The starting design was a nanobody modelled against a cyclophilin-like domain-containing protein from Bacilli, which it met with all three CDRs and part of its framework.

Target sequence: MSMKLKIKDNDIPVDWELNQAVYTLNEDAQKSPINVKMEKYGGFEQVGFLGKNYPRSDKHIKTEVGDIVLYNGNNIVIFYGQNSWSYTKLGRIKLSDNQIVDLLSNEELLLTLTS

Starting design: EVQLVESGGGLVQPGGSLRLSCAASGFDLRSYNVHWVRQAPGKGLEWIGFITDDGDIGAAPSLKSLVTISRDNSKNTLYLQMNSLRAEDTATYYCVRDWIAPFKEEHDHWGQGTTVTVSS

Predicted complex (target, then binder):
């Protein structure tokens, strides 16, 4: 998996899942960059609409700081807090908790996926 | 009818402690995720922590050493213990059932909130 995550023009290390959602995102990112306007929601996550539906393999999961999930097939969500709900796991950011909180605490930010 | 009622707010000195309560009715706290959230005047919402339906507890990294979340199942009540209070902890505090992003309006239930003011 060679998909790259950029947030606020920083290259972010990610451990990506091996599922159909990530595979399909990677295929799209190979064609052109996927740019997502992310907005702070609830003080524990950044949420952005992907503009289309992606394949879902939802499971009940307890998210951790740095988890990247797909909600309802069409929203990418990155946690700097926690929740317990039905999501498709996409990956996990490989930074410290403090680095993740600092990265994601903005009111809004630009997320880019490339491959 | 699903209701959440927060209480225990008030005026407190910096460095002080306060315990907030969230009394639930119309549902069993043991069956749902319930979050503590706060909103300082003129600011956005800030997640404090949660307790899951199976009893796991989590808290925001910046608040872990300052807060304790607990539940009394016999009273169907959730608690938030806050210590070493600072002026920046001045906010309205809410408990929220099943808070998910986005589109939480279909699943979430909010209390009316209780106000904490930290002032010398």

Residues are numbered sequentially along each chain. The binder's CDR3 lay across target Y41, F44, Y71 and W85, while binder N33, H35, W47 and F50 lined the target's G81–S84 stretch. Binder D54 and D56 formed salt bridges with target K62. All structures and outcomes here were computed, not measured.

## Trial 1: T52R, I100M, A101Y

Binder T52 grazed target K62 and S84; in CDR3, I100 contacted target Y71 and W85, and A101 target Y41 and E45. Upon substitution, the complex was predicted to form far less readily than with the starting design, which was retained. No reliable pose emerged to explain why.

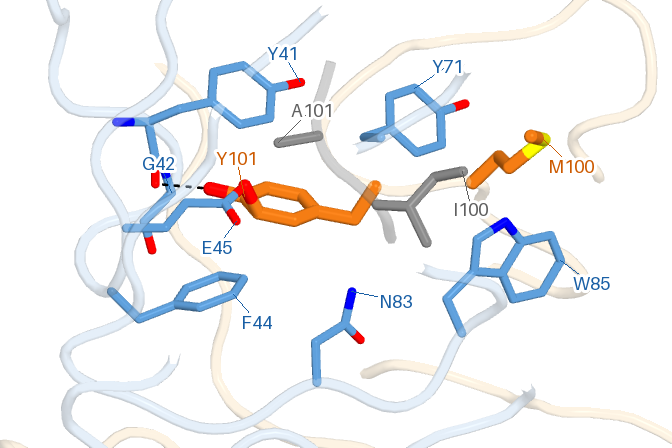
A101Y and I100M (old side chains gray, new orange) near target Y41, Y71 and W85 (blue). Only one of the repeated predictions is pictured each time, with dashes for its possible hydrogen bonds; some don't hold up in repeat predictions, and the text doesn't count them.

## Trial 2: P102M

In CDR3, P102 rested on target V47. The methionine variant was predicted to perform far better than the start and was carried forward. M102 added packing on target Y41 and a backbone hydrogen bond to target E45, perhaps because replacing proline freed a backbone NH.

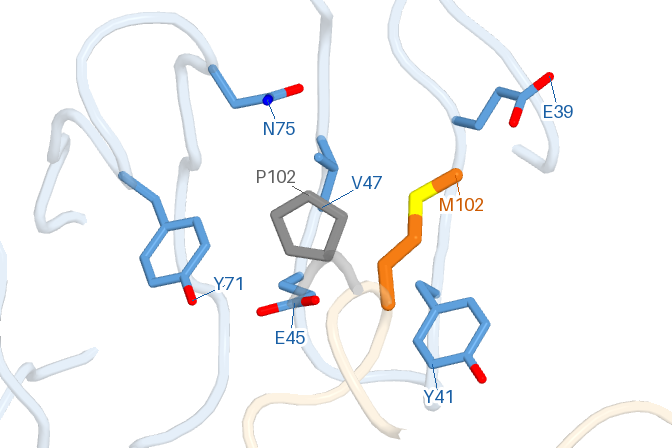
P102M near target Y41, E45 and V47.

## Trial 3: F103L

Neighbouring F103 contacted target V47, Y71 and N75. With leucine, predicted binding deteriorated, and F103 stayed. L103 made no lasting contact, probably lacking the ring's reach.

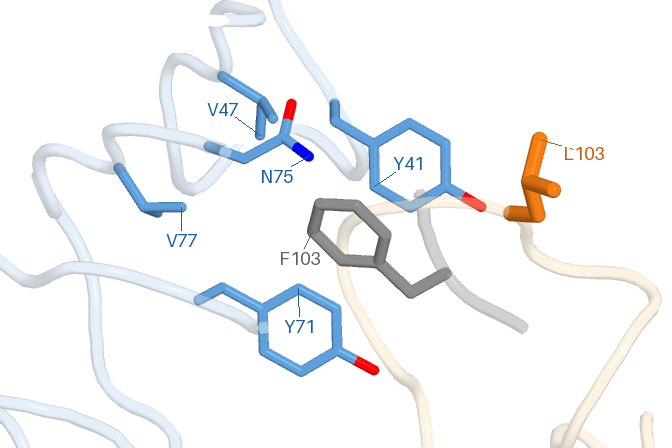
F103L near target V47, Y71 and N75.

## Trial 4: N33D, A101V, K104A

In CDR1, N33 hydrogen-bonded to the target's S84 backbone. Binder A101 contacted target Y41, F44 and E45, and binder K104 grazed Y41. The variant was modelled as a far looser partner and was dropped. Its pose was uncertain, leaving the cause unresolved.

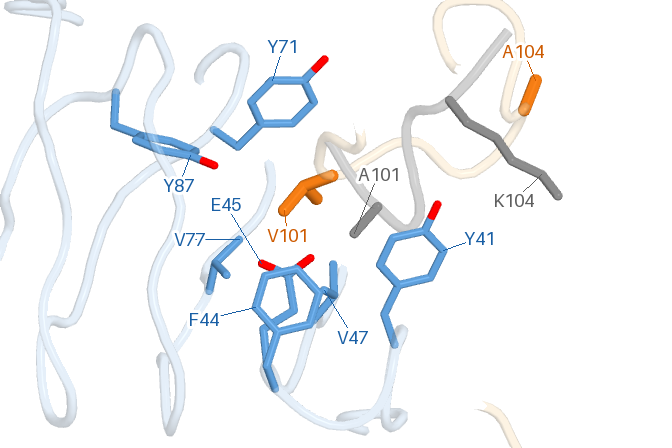
A101V and K104A near target Y41, F44 and E45.

## Trial 5: T52P, W99L, M102P

Binder T52 grazed target K62 and S84, W99 contacted target F44 and N83, and M102 target Y41, E45 and V47. Together the substitutions were predicted to be beneficial, giving a new best design so far. L99 kept the backbone bond to target N83 and packed on target Y41, G42 and F44, while binder H35 and L45 gained contacts nearby. The smaller leucine may have allowed closer seating, offsetting the E45 bond lost with proline's return, but its effect was not isolated.

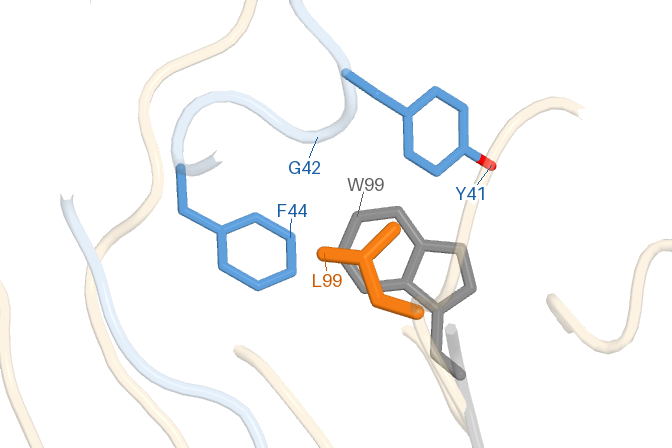
W99L near target Y41, G42 and F44.

## Trial 6: G58M, A101I, P102R

In CDR2, G58 brushed target Q82; in CDR3, A101 contacted target Y71, and P102 target Y41 and V47. The substituted complex was expected to form far less readily, and the set was discarded. No dependable pose showed which larger side chain mattered.

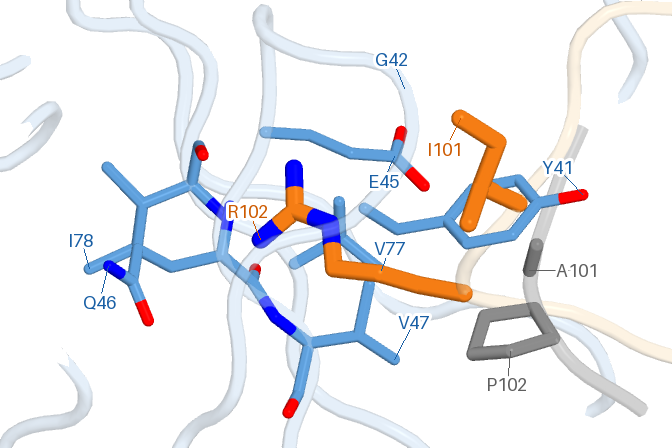
P102R and A101I, overlaid on the earlier pose, near target Y41, E45 and V47.

## Trial 7: L99Y

Binder L99 sat against target Y41, G42 and F44. The tyrosine variant performed worse in prediction than the best design so far, so leucine stayed. Y99 hydrogen-bonded to the target's G42 backbone but left Y41, and binder H35, L45 and W47 lost contacts, suggesting that the ring displaced neighbouring packing.

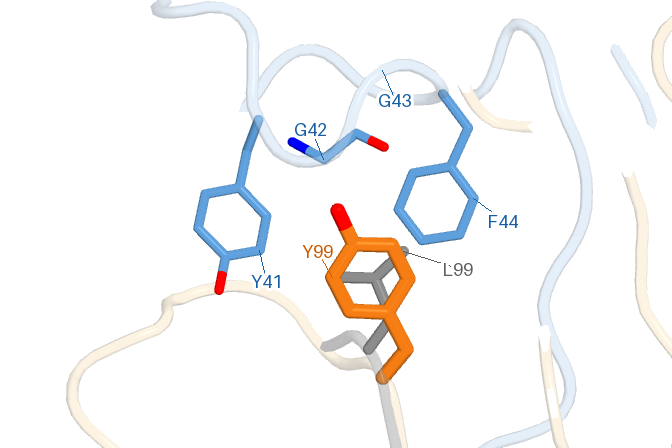
L99Y near target Y41, G42 and F44.

## Trial 8: A101M

Binder A101 lay against target Y71. With methionine, predicted binding persisted about unchanged, and alanine was kept. M101 also reached target V47, N75 and V77, but binder F103 lost target Y71, so gains and losses may have cancelled.

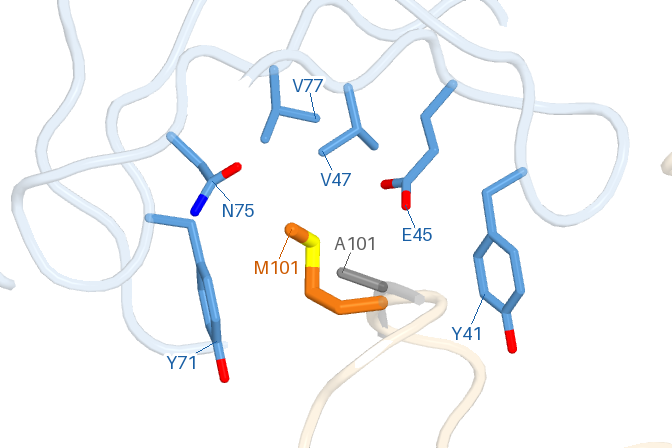
A101M near target V47, Y71, N75 and V77.

## Trial 9: F50N

In CDR2, F50 covered target K62 and Q82–S84. Asparagine made the binder a looser predicted partner and was not adopted. N50 hydrogen-bonded to target Q82 but packed only there; the new bonds apparently could not replace the ring's broad coverage.

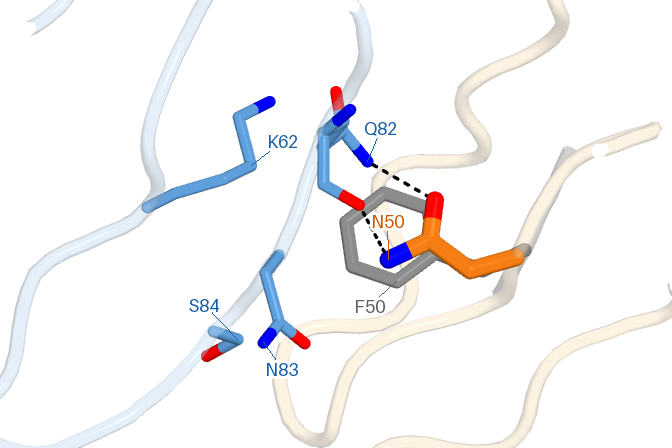
F50N near target K62 and Q82–S84.

## Trial 10: N33F, D54E, G58N

Binder N33 bonded to the target's S84 backbone, D54 paired with target K62, and G58 brushed target Q82. For predicted binding, the combination was very harmful and was dropped. No pose was reliable, although phenylalanine could not have supplied asparagine's side-chain hydrogen bond.

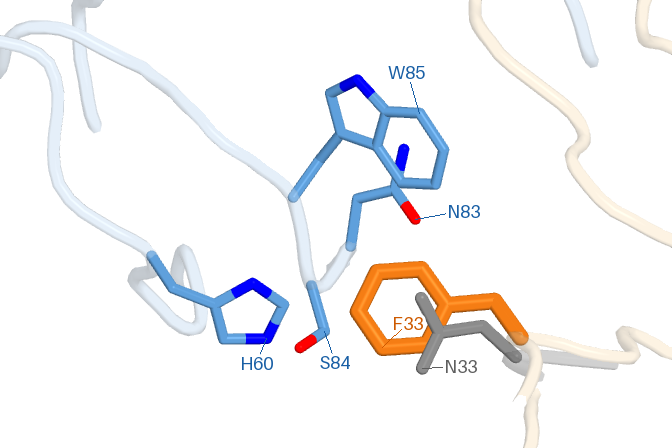
N33F, overlaid on the earlier pose, near target H60 and N83–W85.

## Trial 11: A59S, P102A, D108T

In CDR2, A59 skimmed target Q82. In CDR3, P102 contacted target Y41 and V47, and D108 hydrogen-bonded to Y41. Upon substitution, the complex was predicted to form more readily, and all three were carried forward. A102 contacted target Y71, while S59 and T108 made only marginal contact. Binder I100 gained a backbone bond to target Y41 and packing on target Y87, and binder A101 and F103 shifted from target Y71 to Y41. This resettling of CDR3 may explain the gain, which no single substitution can claim.

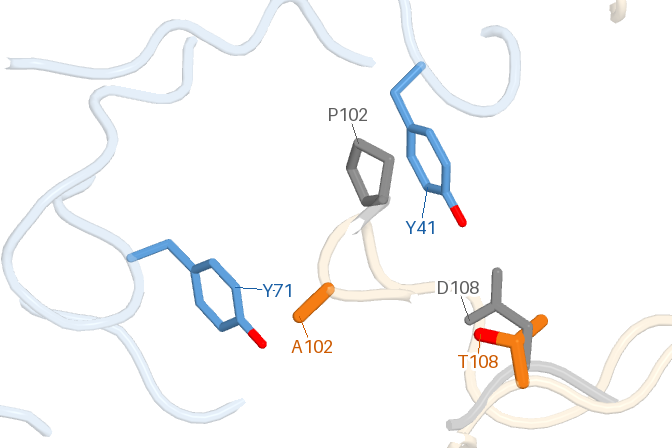
P102A and D108T near target Y41 and Y71, with the old binder overlaid on the new pose.

## Trial 12: D53Q, F103H, H107Y

In CDR2, D53 grazed target H60 and S84; in CDR3, F103 contacted target Y41, and H107 target W85. The variant was predicted to perform on par with the best design so far, which stayed. Y107 kept W85, H103 only brushed target N72, Q53 had no stable contact, and binder D54 lost its salt bridge. The contacts did not explain why these losses were tolerated.

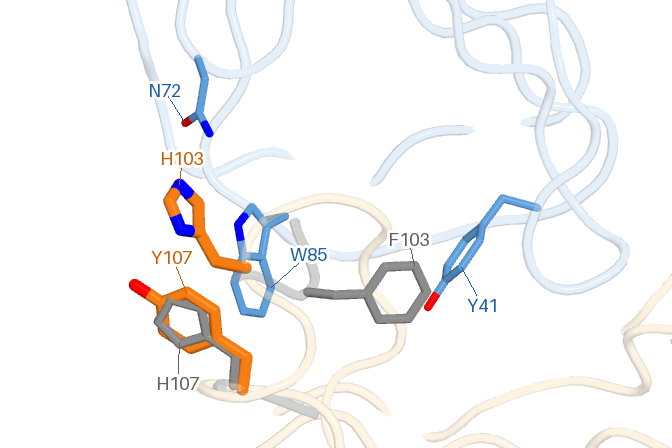
H107Y and F103H near target Y41, N72 and W85.

## Trial 13: F50Q

Binder F50 now covered target K62, Q82 and N83. With glutamine, predicted binding deteriorated sharply, and F50 stayed. Q50 engaged only target Q82, while binder N33 lost its bond to target S84 and binder H107 left target W85. The ring probably helped to seat the wider interface.

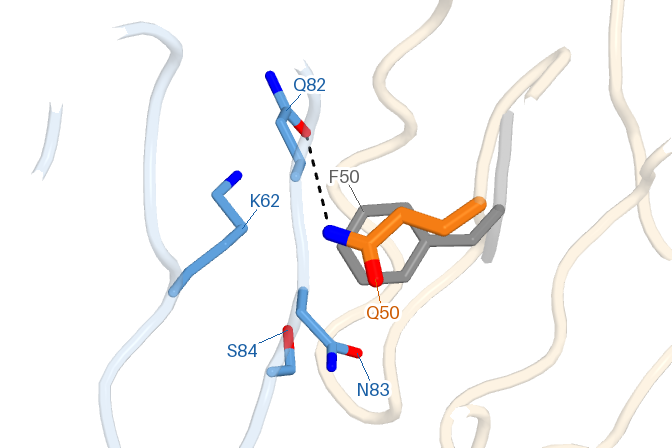
F50Q near target K62 and Q82–S84.

## Trial 14: F50R, D53M, A101M

Binder F50 covered the same patch, D53 grazed target H60 and S84, and A101 contacted target Y41. The variant was computed to be a far looser partner and was discarded. Arginine may have been repelled by target K62, but neither a reliable pose nor a single substitution tested this.

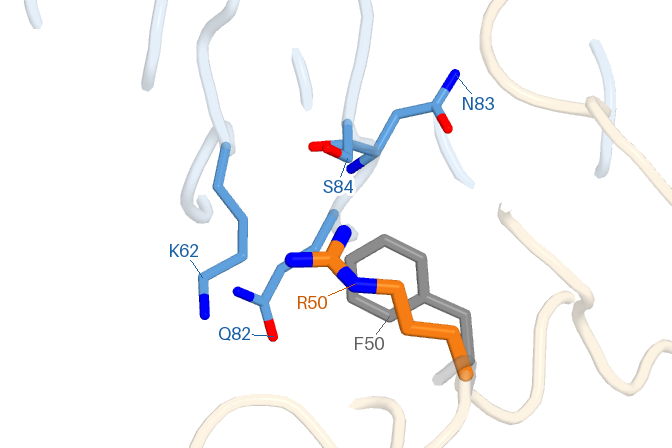
F50R, overlaid on the earlier pose, near target K62 and Q82–S84.

## Trial 15: A102M

Binder A102 rested on target Y71. For predicted binding, methionine was essentially inconsequential, and alanine remained. M102 only skimmed target V47 and Y71, suggesting that its earlier benefit reflected proline's removal or the different surrounding loop.

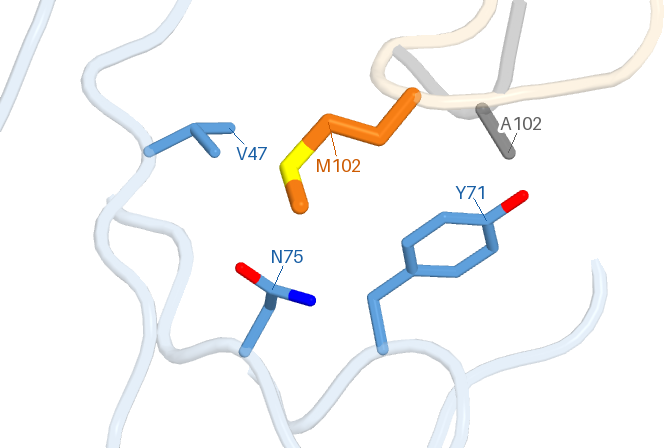
A102M near target V47, Y71 and N75.

## Trial 16: N33D

Binder N33 still hydrogen-bonded to the target's S84 backbone. With aspartate, the complex was predicted to form far less readily, and asparagine was kept. D33 bonded to S84 but no longer to its backbone. The likely reason was that a carboxylate cannot donate hydrogen bonds and is costly to bury.

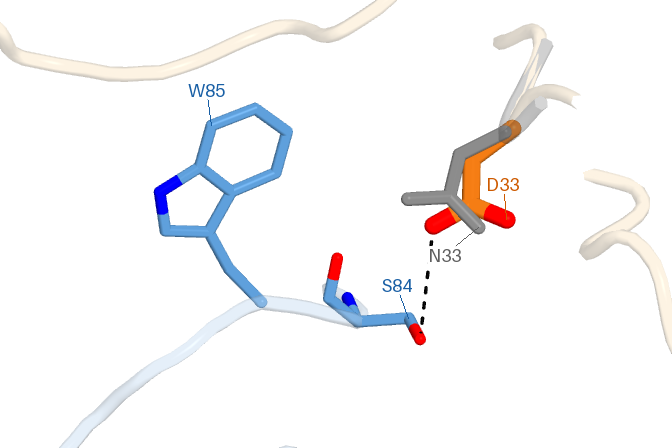
N33D near target S84 and W85.

## The best design and the target's preferences

The best design came from trial 11. It differed from the start by T52P, A59S, W99L, P102A and D108T, and was predicted to bind far better, with a confidently modelled interface.

Final design: EVQLVESGGGLVQPGGSLRLSCAASGFDLRSYNVHWVRQAPGKGLEWIGFIPDDGDIGSAPSLKSLVTISRDNSKNTLYLQMNSLRAEDTATYYCVRDLIAAFKEEHTHWGQGTTVTVSS

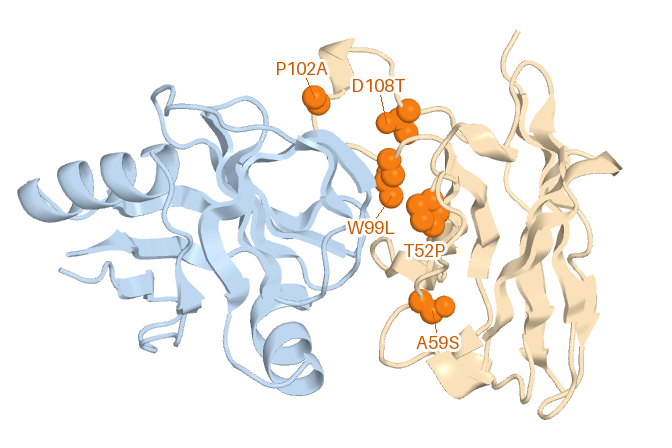
The final complex, with the target pale blue, the binder pale orange and side chains differing from the start as orange spheres.

Along the target's Q82–S84 stretch, the predictions favored a neutral amide at binder position 33 and an aromatic ring at 50. Binder H35 and W47 adjoined these, and binder D54 and D56 paired with target K62, although none of the four was tested alone.

On the target's aromatic patch of Y41, F44, Y71 and W85, the predictions favored a hydrophobic CDR3, with leucine over tyrosine at 99 and, in an earlier background, phenylalanine over leucine at 103. Binder I100 lay centrally, and alanine sufficed at 101 and 102, where methionine offered no advantage over it.

The predictions argued most clearly against aspartate at binder position 33 and polar side chains at 50, where new hydrogen bonds did not make up for lost packing.